Interviewer: What is the target, and where does the binder sit?

Designer: It is the MI domain of the Caenorhabditis elegans pre-mRNA-splicing factor CWC22 homolog. The binder, an antibody Fv, covers a patch of helices and adjoining loops. Every structure and binding change here comes from computation rather than laboratory measurement.

Interviewer: The target sequence is: AFRREVYLTMQSSLDYQEAAHKLLKMKIPDSMQNELCAMLVDCCAQQRTYERFYGMLIERFCRLRLEYQQYFEKLCQDTYSTIHRIDITKLRNLARLIAHLLSTDAIDWKILADMKM

The starting design is: VH: QVQLVQSGAEVKKPGASVKVSCKASGYTFTDSRIHWVRQAPGQGLEWVGWISTDSGDTFYAQKFRGRVTMTRDTSISTAYMELSRLRSDDTAVYYCARSSDDYDNYGFAYWGRGTLVTVSS VL: QAVLTQPPSVSGAPGQRVTISCTGSSSNIGTDFEVHWYQQLPGTAPKLLIYGNDDRPSGVPDRFSGSKSGTSASLAITGLQAEDEADYYCQSADRRLSTLVFGGGTQLTVL

In silico complex, binder last:
């Protein structure tokens, strides 16, 4: 139910700014913010190619609240630890997402210290 | 009416561990993170970390990593903070806190009354 | 040593205006993360006084106000009253330390 509502909200939005506005107005409970973060990353990964919409939206949330930044950093690290189980299309999208978030300083470069290349 | 009821004061020796509890009522326990904040006597407030009461995910301030463990028991709506290898400078009042239910209010609107932990030889 | 710097004490007479500063850096107050303020009466837990840089929770009088500019934040109290005598803390988040951060606290004395 929650994931469906988030998905429909993003699908009905013209751009990432409208999507962010609508998601914030949903009055998401504090604990469901982790699920929101997971949903946004998953939607990004499942696209045919990387879409700037998701990078910009996730960046906006990272800048809004430290807890969002912390959880997205965890999700990036978790993705790295399971990289061998992710299909190539999802892996490309996730790599582009992480690159966007690092290059815009939305997440901390320190997370690379825990990622073994 | 939101309430956070904490366990009673503790006296510990250096090297021991302490586990402080925070029982929540008046809201759905799994809807809000619980933060832990401490205050040494005559000193300011210091953030220790937070726990997602739904998933159990934790984030700790770097100063406490390796010595703090936060857990929760959803069946009794209770969060816990355990601090190990206690030192005299861990003497403090330990608070649990959560944010407001209000849209876009991320301040800590609800606090427990605090648990004094005294570490002395 | 606190990450955010506040004066250790301030004082004022009843009816006067006082301000309490909170100085940080580009990694905390200088970000888009918001500043919150807490009032702590002796022997009690902190009480949320200001959130979101300048917003008041229900029940907090409008003589309390907050602001943020650059890497600093400020709490202003006008019409000072005896019951305002308390400790005041600013709070932000630091994106490099990955932690919530508090000021060292300011003891307000009403003369």
């Amino acid at each position: 139910a929650f994931r469906r509502e988030v998905y429909l909200t993003m699908q009905s939005s013209l751009d990432y700014q409208e999507a962010a506005h609508k998601l914030l107005k949903m009055k998401i409970p504090d604990s469901m913010q982790n699920e929101l973060c997971a949903m946004l990353v998953d939607c990004c990964a499942q696209q045919r190619t990387y879409e700037r919409f998701y990078g910009m939206l996730i960046e906006r949330f990272c800048r809004l609240r430290l807890e969002y930044q912390q959880y997205f950093e965890k999700l990036c690290q978790d993705t790295y630890s399971t990289i061998h189980r992710i299909d190539i299309t999802k892996l490309r999208n996730l790599a582009r997402l992480i690159a966007h978030l690092l290059s815009t300083d939305a997440i901390d470069w320190k997370i690379l210290a825990d990622m073994k290349m | 009416q939101v309430q956070l009821v904490q366990s009673g004061a503790e006296v510990k020796k250096p090297g021991a561990s302490v586990k402080v509890s925070c029982k929540a009522s008046g809201y759905t326990f799994t809807d809000s993170r619980i933060h832990w904040v401490r205050q040494a006597p005559g000193q300011g407030l210091e953030w220790v970390g937070w726990i997602s009461t739904d998933s159990g995910d934790t984030f700790y301030a770097q100063k406490f990593r390796g010595r703090v463990t936060m857990t929760r028991d959803t069946s009794i709506s209770t969060a816990y903070m355990e601090l190990s290898r206690l030192r005299s400078d861990d003497t403090a009042v330990y608070y649990c806190a959560r944010s407001s239910d209000d849209y876009d209010n991320y301040g800590f609107a609800y606090w427990g009354r605090g648990t004094l932990v005294t570490v002395s030889s | 040593q606190a990450v955010l710097t506040q004066p250790p004490s301030v004082s004022g007479a009843p009816g006067q205006r006082v301000t309490i500063s909170c100085t940080g850096s580009s990694s905390n107050i200088g970000t888009d993360f918001e500043v919150h303020w807490y009032q702590q009466l002796p022997g009690t837990a902190p009480k949320l006084l200001i959130y979101g840089n300048d917003d008041r929770p229900s029940g907090v009088p409008d003589r309390f106000s907050g602001s943020k500019s650059g890497t600093s934040a400020s709490l202003a109290i006008t019409g000072l009253q005896a019951e305002d005598e308390a400790d005041y803390y600013c709070q932000s988040a630091d994106r490099r330390l990955s932690t919530l951060v508090f000021g060292g606290g300011t003891q307000l004395t009403v003369l």

Binder residues carry VH or VL, the rest are the target's, and numbering is sequential along each chain. The baseline is the best design so far. Frankly, is VL D94K+R96N+L100W bad news for binding?

Designer: Yes, predicted binding suffers badly. VL Arg96 originally forms salt bridges with Asp105 and Asp108, while VL Asp94 and VL Leu100 only graze the target. The mutant cannot be placed reliably, so its contacts are unknown, and no single substitution can be blamed.

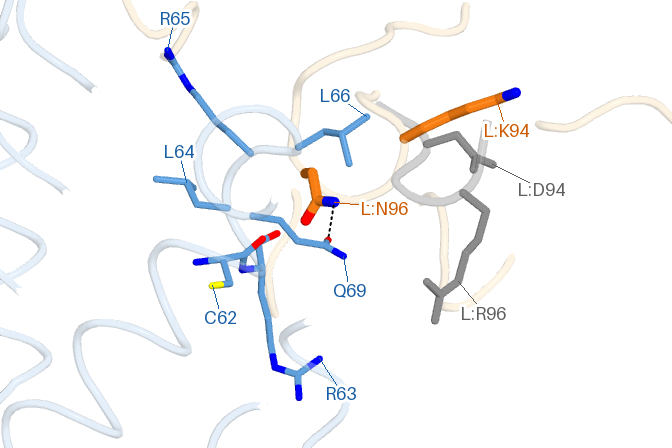
VL R96N and D94K near target Arg63, Leu66 and Gln69, with the old binder overlaid on the new pose, old side chains gray, new ones orange and target residues blue. Each close-up shows one of several predicted models, with close polar atoms joined by dashes; the text follows the consensus of the predictions, so the two can differ.

Interviewer: Could VH S52Y cost the binder some of its grip?

Designer: Yes, the modelled grip loosens sharply. The serine just brushes Asn34, and the mutant has no dependable pose. Perhaps an aromatic ring cannot fit there.

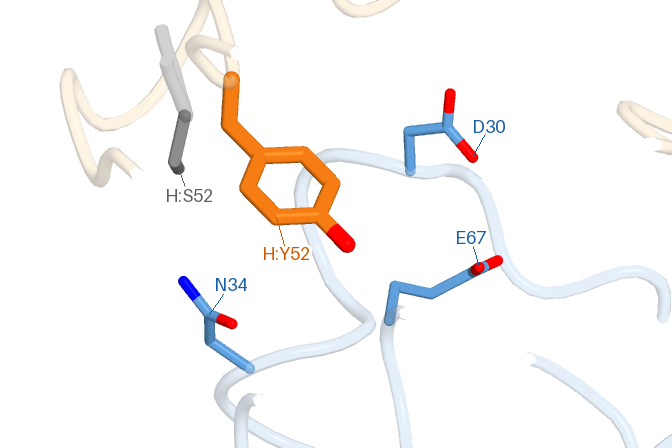
VH S52Y beside target Asp30, Asn34 and Glu67.

Interviewer: Is binding impaired by VL N28D+F33L+S98R?

Designer: Yes, it is predicted to be impaired. VL Phe33 lies across Arg63 through Leu66, whereas leucine reaches only Leu64. VL Arg98 trades hydrogen bonds to Gln70 for salt bridges with Glu73 and Asp108, and VL position 28 makes no lasting contact either way. The pose shifts, and the new charge pairs apparently fail to repay the losses.

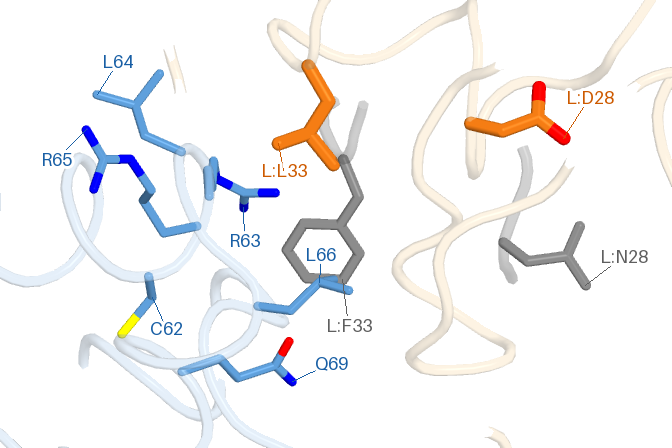
VL F33L and N28D with target Cys62 through Leu66 and Gln69.

Interviewer: Is VH D57E + VL L100Q bad news?

Designer: No, good news: predicted binding rises, and this becomes the baseline. VH Glu57 keeps the salt bridge to Lys74 and, being longer, also rests against Tyr71 and hydrogen-bonds to it. VL Gln100 skims Leu66 and Glu67 as leucine does. The glutamate looks the likelier contributor, but neither is tested alone.

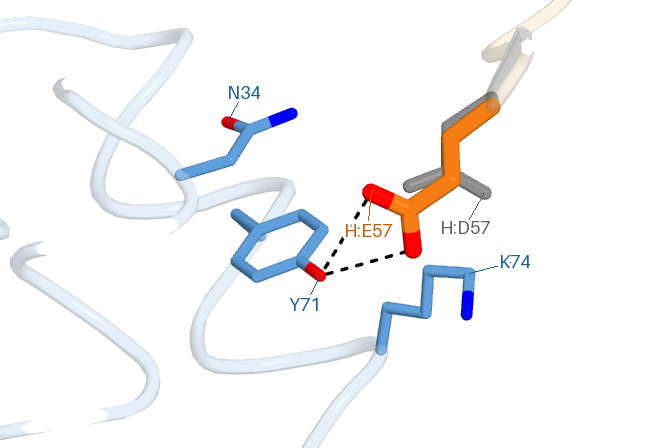
VH D57E with target Asn34, Tyr71 and Lys74.

Interviewer: Could VH Y103W loosen the grip?

Designer: No, the computed grip stays about as before. In this baseline the tyrosine leans on Lys27, and the larger tryptophan also reaches Leu24. That brings no clear benefit, so tyrosine stays.

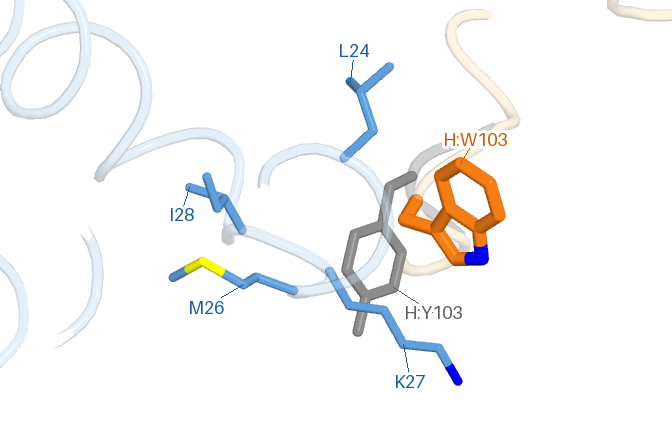
VH Y103W near target Leu24 and Lys27.

Interviewer: Is binding impaired by VH S52N+D104E + VL D32E?

Designer: Not at all; it is enhanced in the prediction, and all three carry forward. VH Asn52 sits against Ser31 and hydrogen-bonds to its backbone, where serine only brushes Asn34. VL Glu32 turns a glancing contact with Arg63 into packing, and VH Glu104 comes just within reach of Leu24. Slightly larger polar side chains may close small gaps, though the credit cannot be divided.

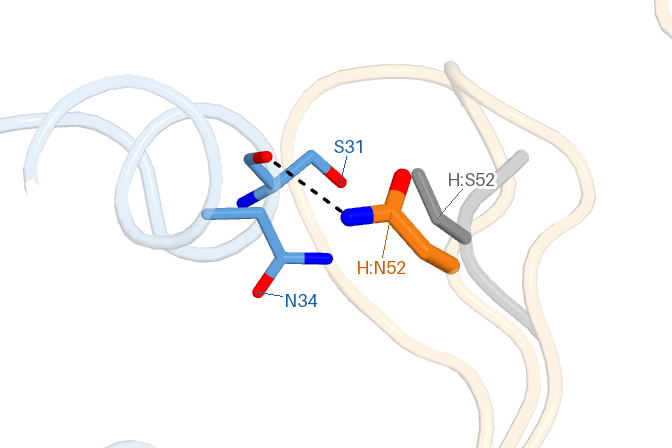
VH S52N beside target Ser31 and Asn34.

Interviewer: Honestly, is VL R96K bad news?

Designer: No, the prediction is neutral, and arginine stays. Lysine keeps the Asp108 salt bridge and the backbone hydrogen bond to Lys110, but lets go of Asp105. Either positive side chain seems to suit this acidic loop.

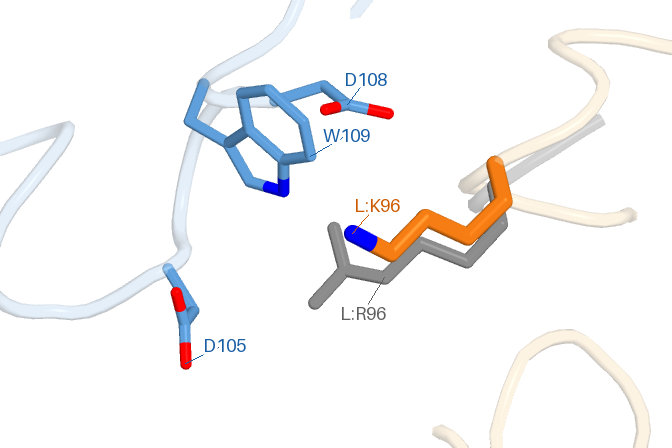
VL R96K with target Asp105, Asp108 and Trp109.

Interviewer: Could VH R33Y+S99R cost some grip?

Designer: No, the expected grip is much the same, so the baseline stands. VH Tyr33 gives up arginine's salt bridge with Asp30 and hydrogen bond to Asn34, but still touches Asp30 and bonds to Tyr71. VH Arg99 pairs with Glu67, where serine has only faint contacts. Gains and losses may cancel.

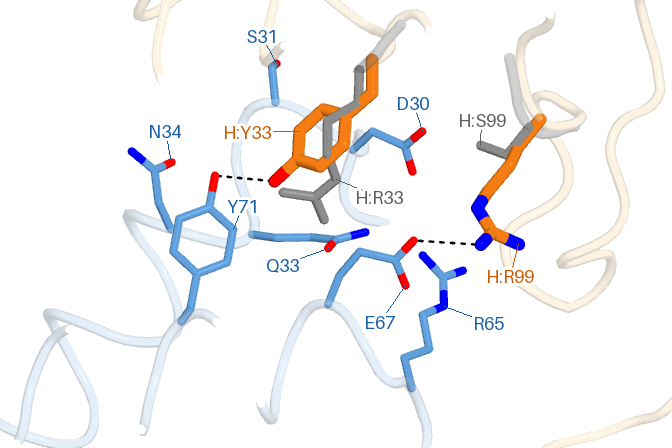
VH R33Y+S99R among target Asp30, Asn34, Arg65, Glu67 and Tyr71.

Interviewer: Does VH D31Y+S99Y impair binding?

Designer: Yes, modelled binding is impaired. VH Tyr31 keeps aspartate's contacts with Pro29, Asp30 and Ser31, and VH Tyr99 adds packing against Asp30 and Glu67, with a hydrogen bond to the latter. However, VH Trp50 loses Glu67 and VH Glu57 loses its Lys74 salt bridge. The added bulk may disturb its neighbours, though either ring could be responsible.

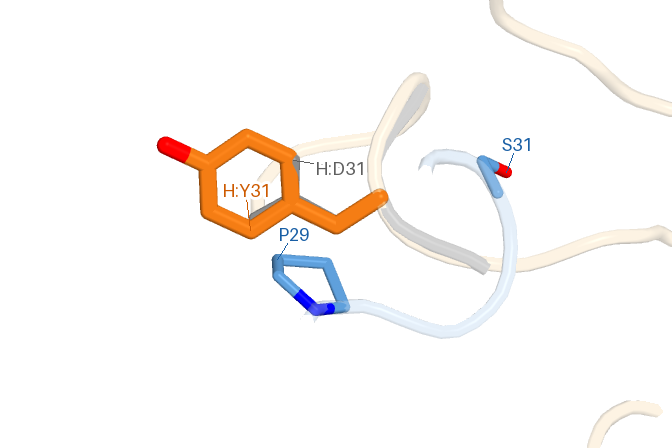
VH D31Y beside target Pro29 and Ser31.

Interviewer: Is VL R95Y bad news for binding?

Designer: Yes, computed binding suffers. Arginine forms a salt bridge with Asp105 and hydrogen-bonds to its backbone. Tyrosine still bonds to Asp105 and spreads onto Ile107 and Asp108, but has no charge, and VL Arg96 loses its own Asp105 bridge too. I infer that charge matters more here than extra packing.

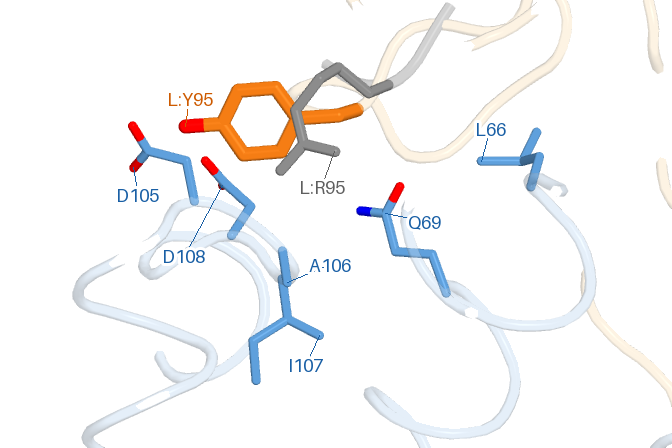
VL R95Y with target Gln69 and Asp105 through Asp108.

Interviewer: Could VH N52L + VL T99H weaken the grip?

Designer: No, the predicted grip holds about level, and neither is kept. VH Leu52 exchanges asparagine's Ser31 contacts for packing against Asp30, while VL His99, like threonine, only grazes Leu66. So that hydrogen bond appears dispensable with a medium-sized replacement.

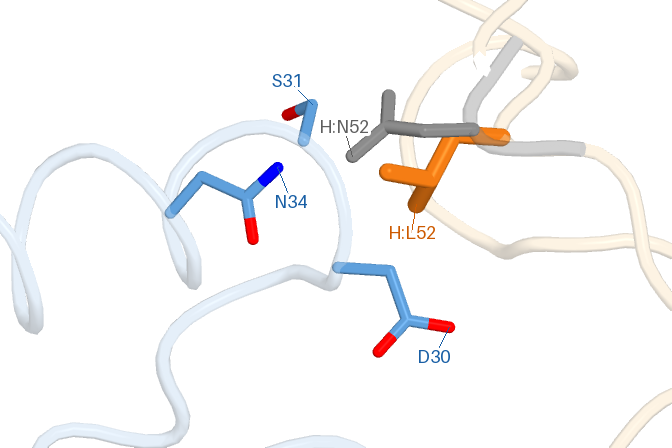
VH N52L near target Asp30, Ser31 and Asn34.

Interviewer: Is binding impaired by VH D31M + VL R96K+Q100V?

Designer: Yes, severely, according to the prediction. VH Met31 preserves aspartate's contacts, and VL Val100 settles against Leu66. VL Lys96 holds Asp105 but loses Asp108 and Lys110, and elsewhere VH Trp50 leaves Glu67. Since the lysine is tolerated alone, suspicion falls on the other substitutions or the combination. The contacts do not explain so large a drop.

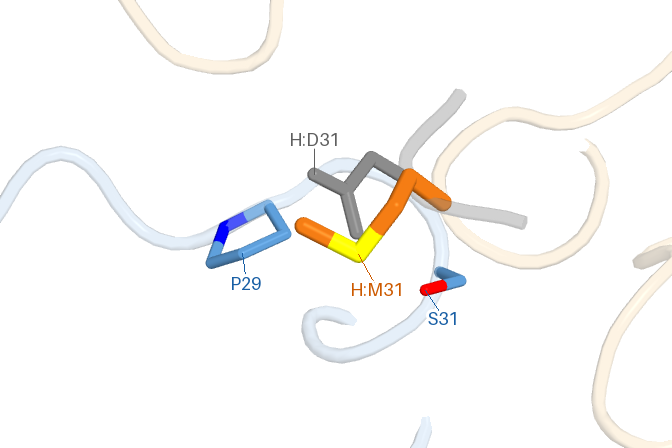
VH D31M beside target Pro29 and Ser31.

Interviewer: Plainly, is VH D54T+S99R bad news?

Designer: No, it is neutral news for predicted binding, and the baseline is unchanged. Both positions start with only slight contact. VH Thr54 gains a hydrogen bond to Ser31, and VH Arg99 a salt bridge with Asp30. That arginine also lies near the positive Arg65, which may offset the gains.

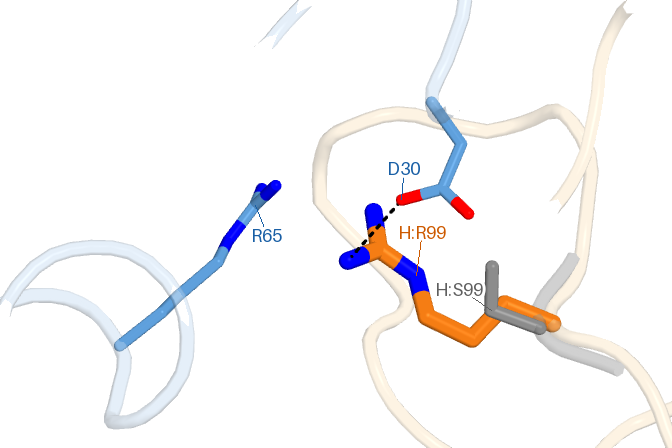
VH S99R with target Asp30 and Arg65.

Interviewer: Could VH R33L cost the binder some grip?

Designer: No, the modelled grip tightens, making this the baseline. Arginine pairs with Asp30 and hydrogen-bonds to Asn34, but sits close to Arg65. Leucine hardly touches the target, yet VH Trp50 now meets Tyr71 and VH Ser99 bonds to Asp30. Relief from repulsion and crowding may outweigh the lost bonds. The earlier tyrosine also removes this charge, but is bulkier and comes with a new arginine at VH position 99.

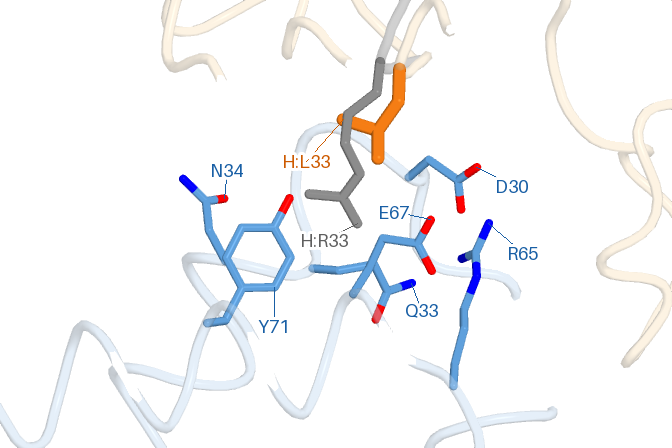
VH R33L among target Asp30, Asn34, Arg65, Glu67 and Tyr71.

Interviewer: Is binding impaired by VH D54N?

Designer: No, it is predicted to be preserved, and aspartate stays. Aspartate skims Ser31, and asparagine skims Ser31 and Met32, so charge seems unimportant at this edge.

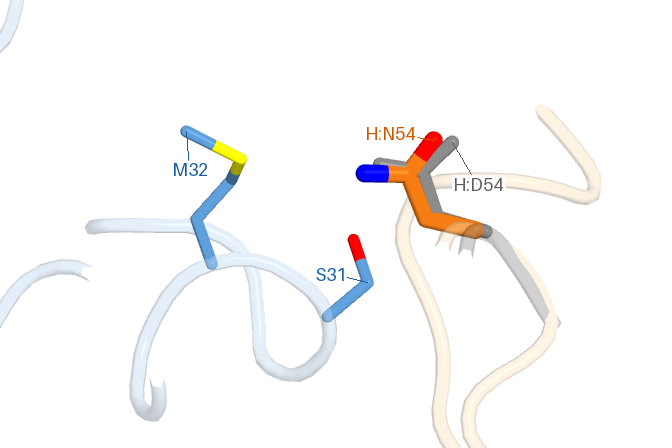
VH D54N near target Ser31 and Met32.

Interviewer: Which design comes out best overall?

Designer: The one carrying VH R33L+S52N+D57E+D104E and VL D32E+L100Q. It is predicted to bind far better than the start, with a confidently modelled interface.

Its sequence is: VH: QVQLVQSGAEVKKPGASVKVSCKASGYTFTDSLIHWVRQAPGQGLEWVGWINTDSGETFYAQKFRGRVTMTRDTSISTAYMELSRLRSDDTAVYYCARSSDDYENYGFAYWGRGTLVTVSS VL: QAVLTQPPSVSGAPGQRVTISCTGSSSNIGTEFEVHWYQQLPGTAPKLLIYGNDDRPSGVPDRFSGSKSGTSASLAITGLQAEDEADYYCQSADRRLSTQVFGGGTQLTVL

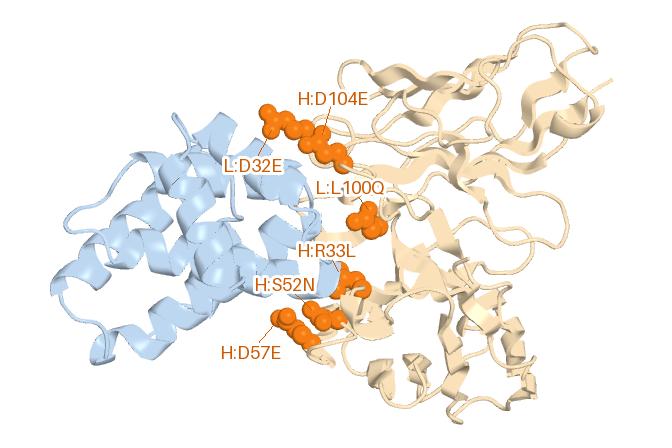
The whole final complex, with the target pale blue, the binder pale orange and side chains that differ from the start as orange spheres.

Interviewer: So what does this target want from a binder?

Designer: The predictions favor positive side chains at VL positions 95 and 96, facing Asp105 and Asp108. Aromatics supply much of the packing: VL Phe33 and VH Tyr106 around Leu64 and Arg65, VH Trp50 on Glu67 and Tyr71, VH Phe59 on Gln70, and VH Tyr103 on Leu24 and Lys25. Hydrogen bonds tie VL Ser98 to Gln70, and the backbone of VH Asp31 to Asp30 and Ser31.

They also favor leucine over arginine at VH position 33, near Arg65. With less certainty, because the substitutions come in groups, they favor glutamate at VH 57 and VL 32, a modest side chain at VH 52 and glutamine at VL 100. They argue against tyrosine at VH 52 or VL 95 and, more tentatively, against shrinking VL Phe33 or enlarging VL Ser98 or VH Asp31.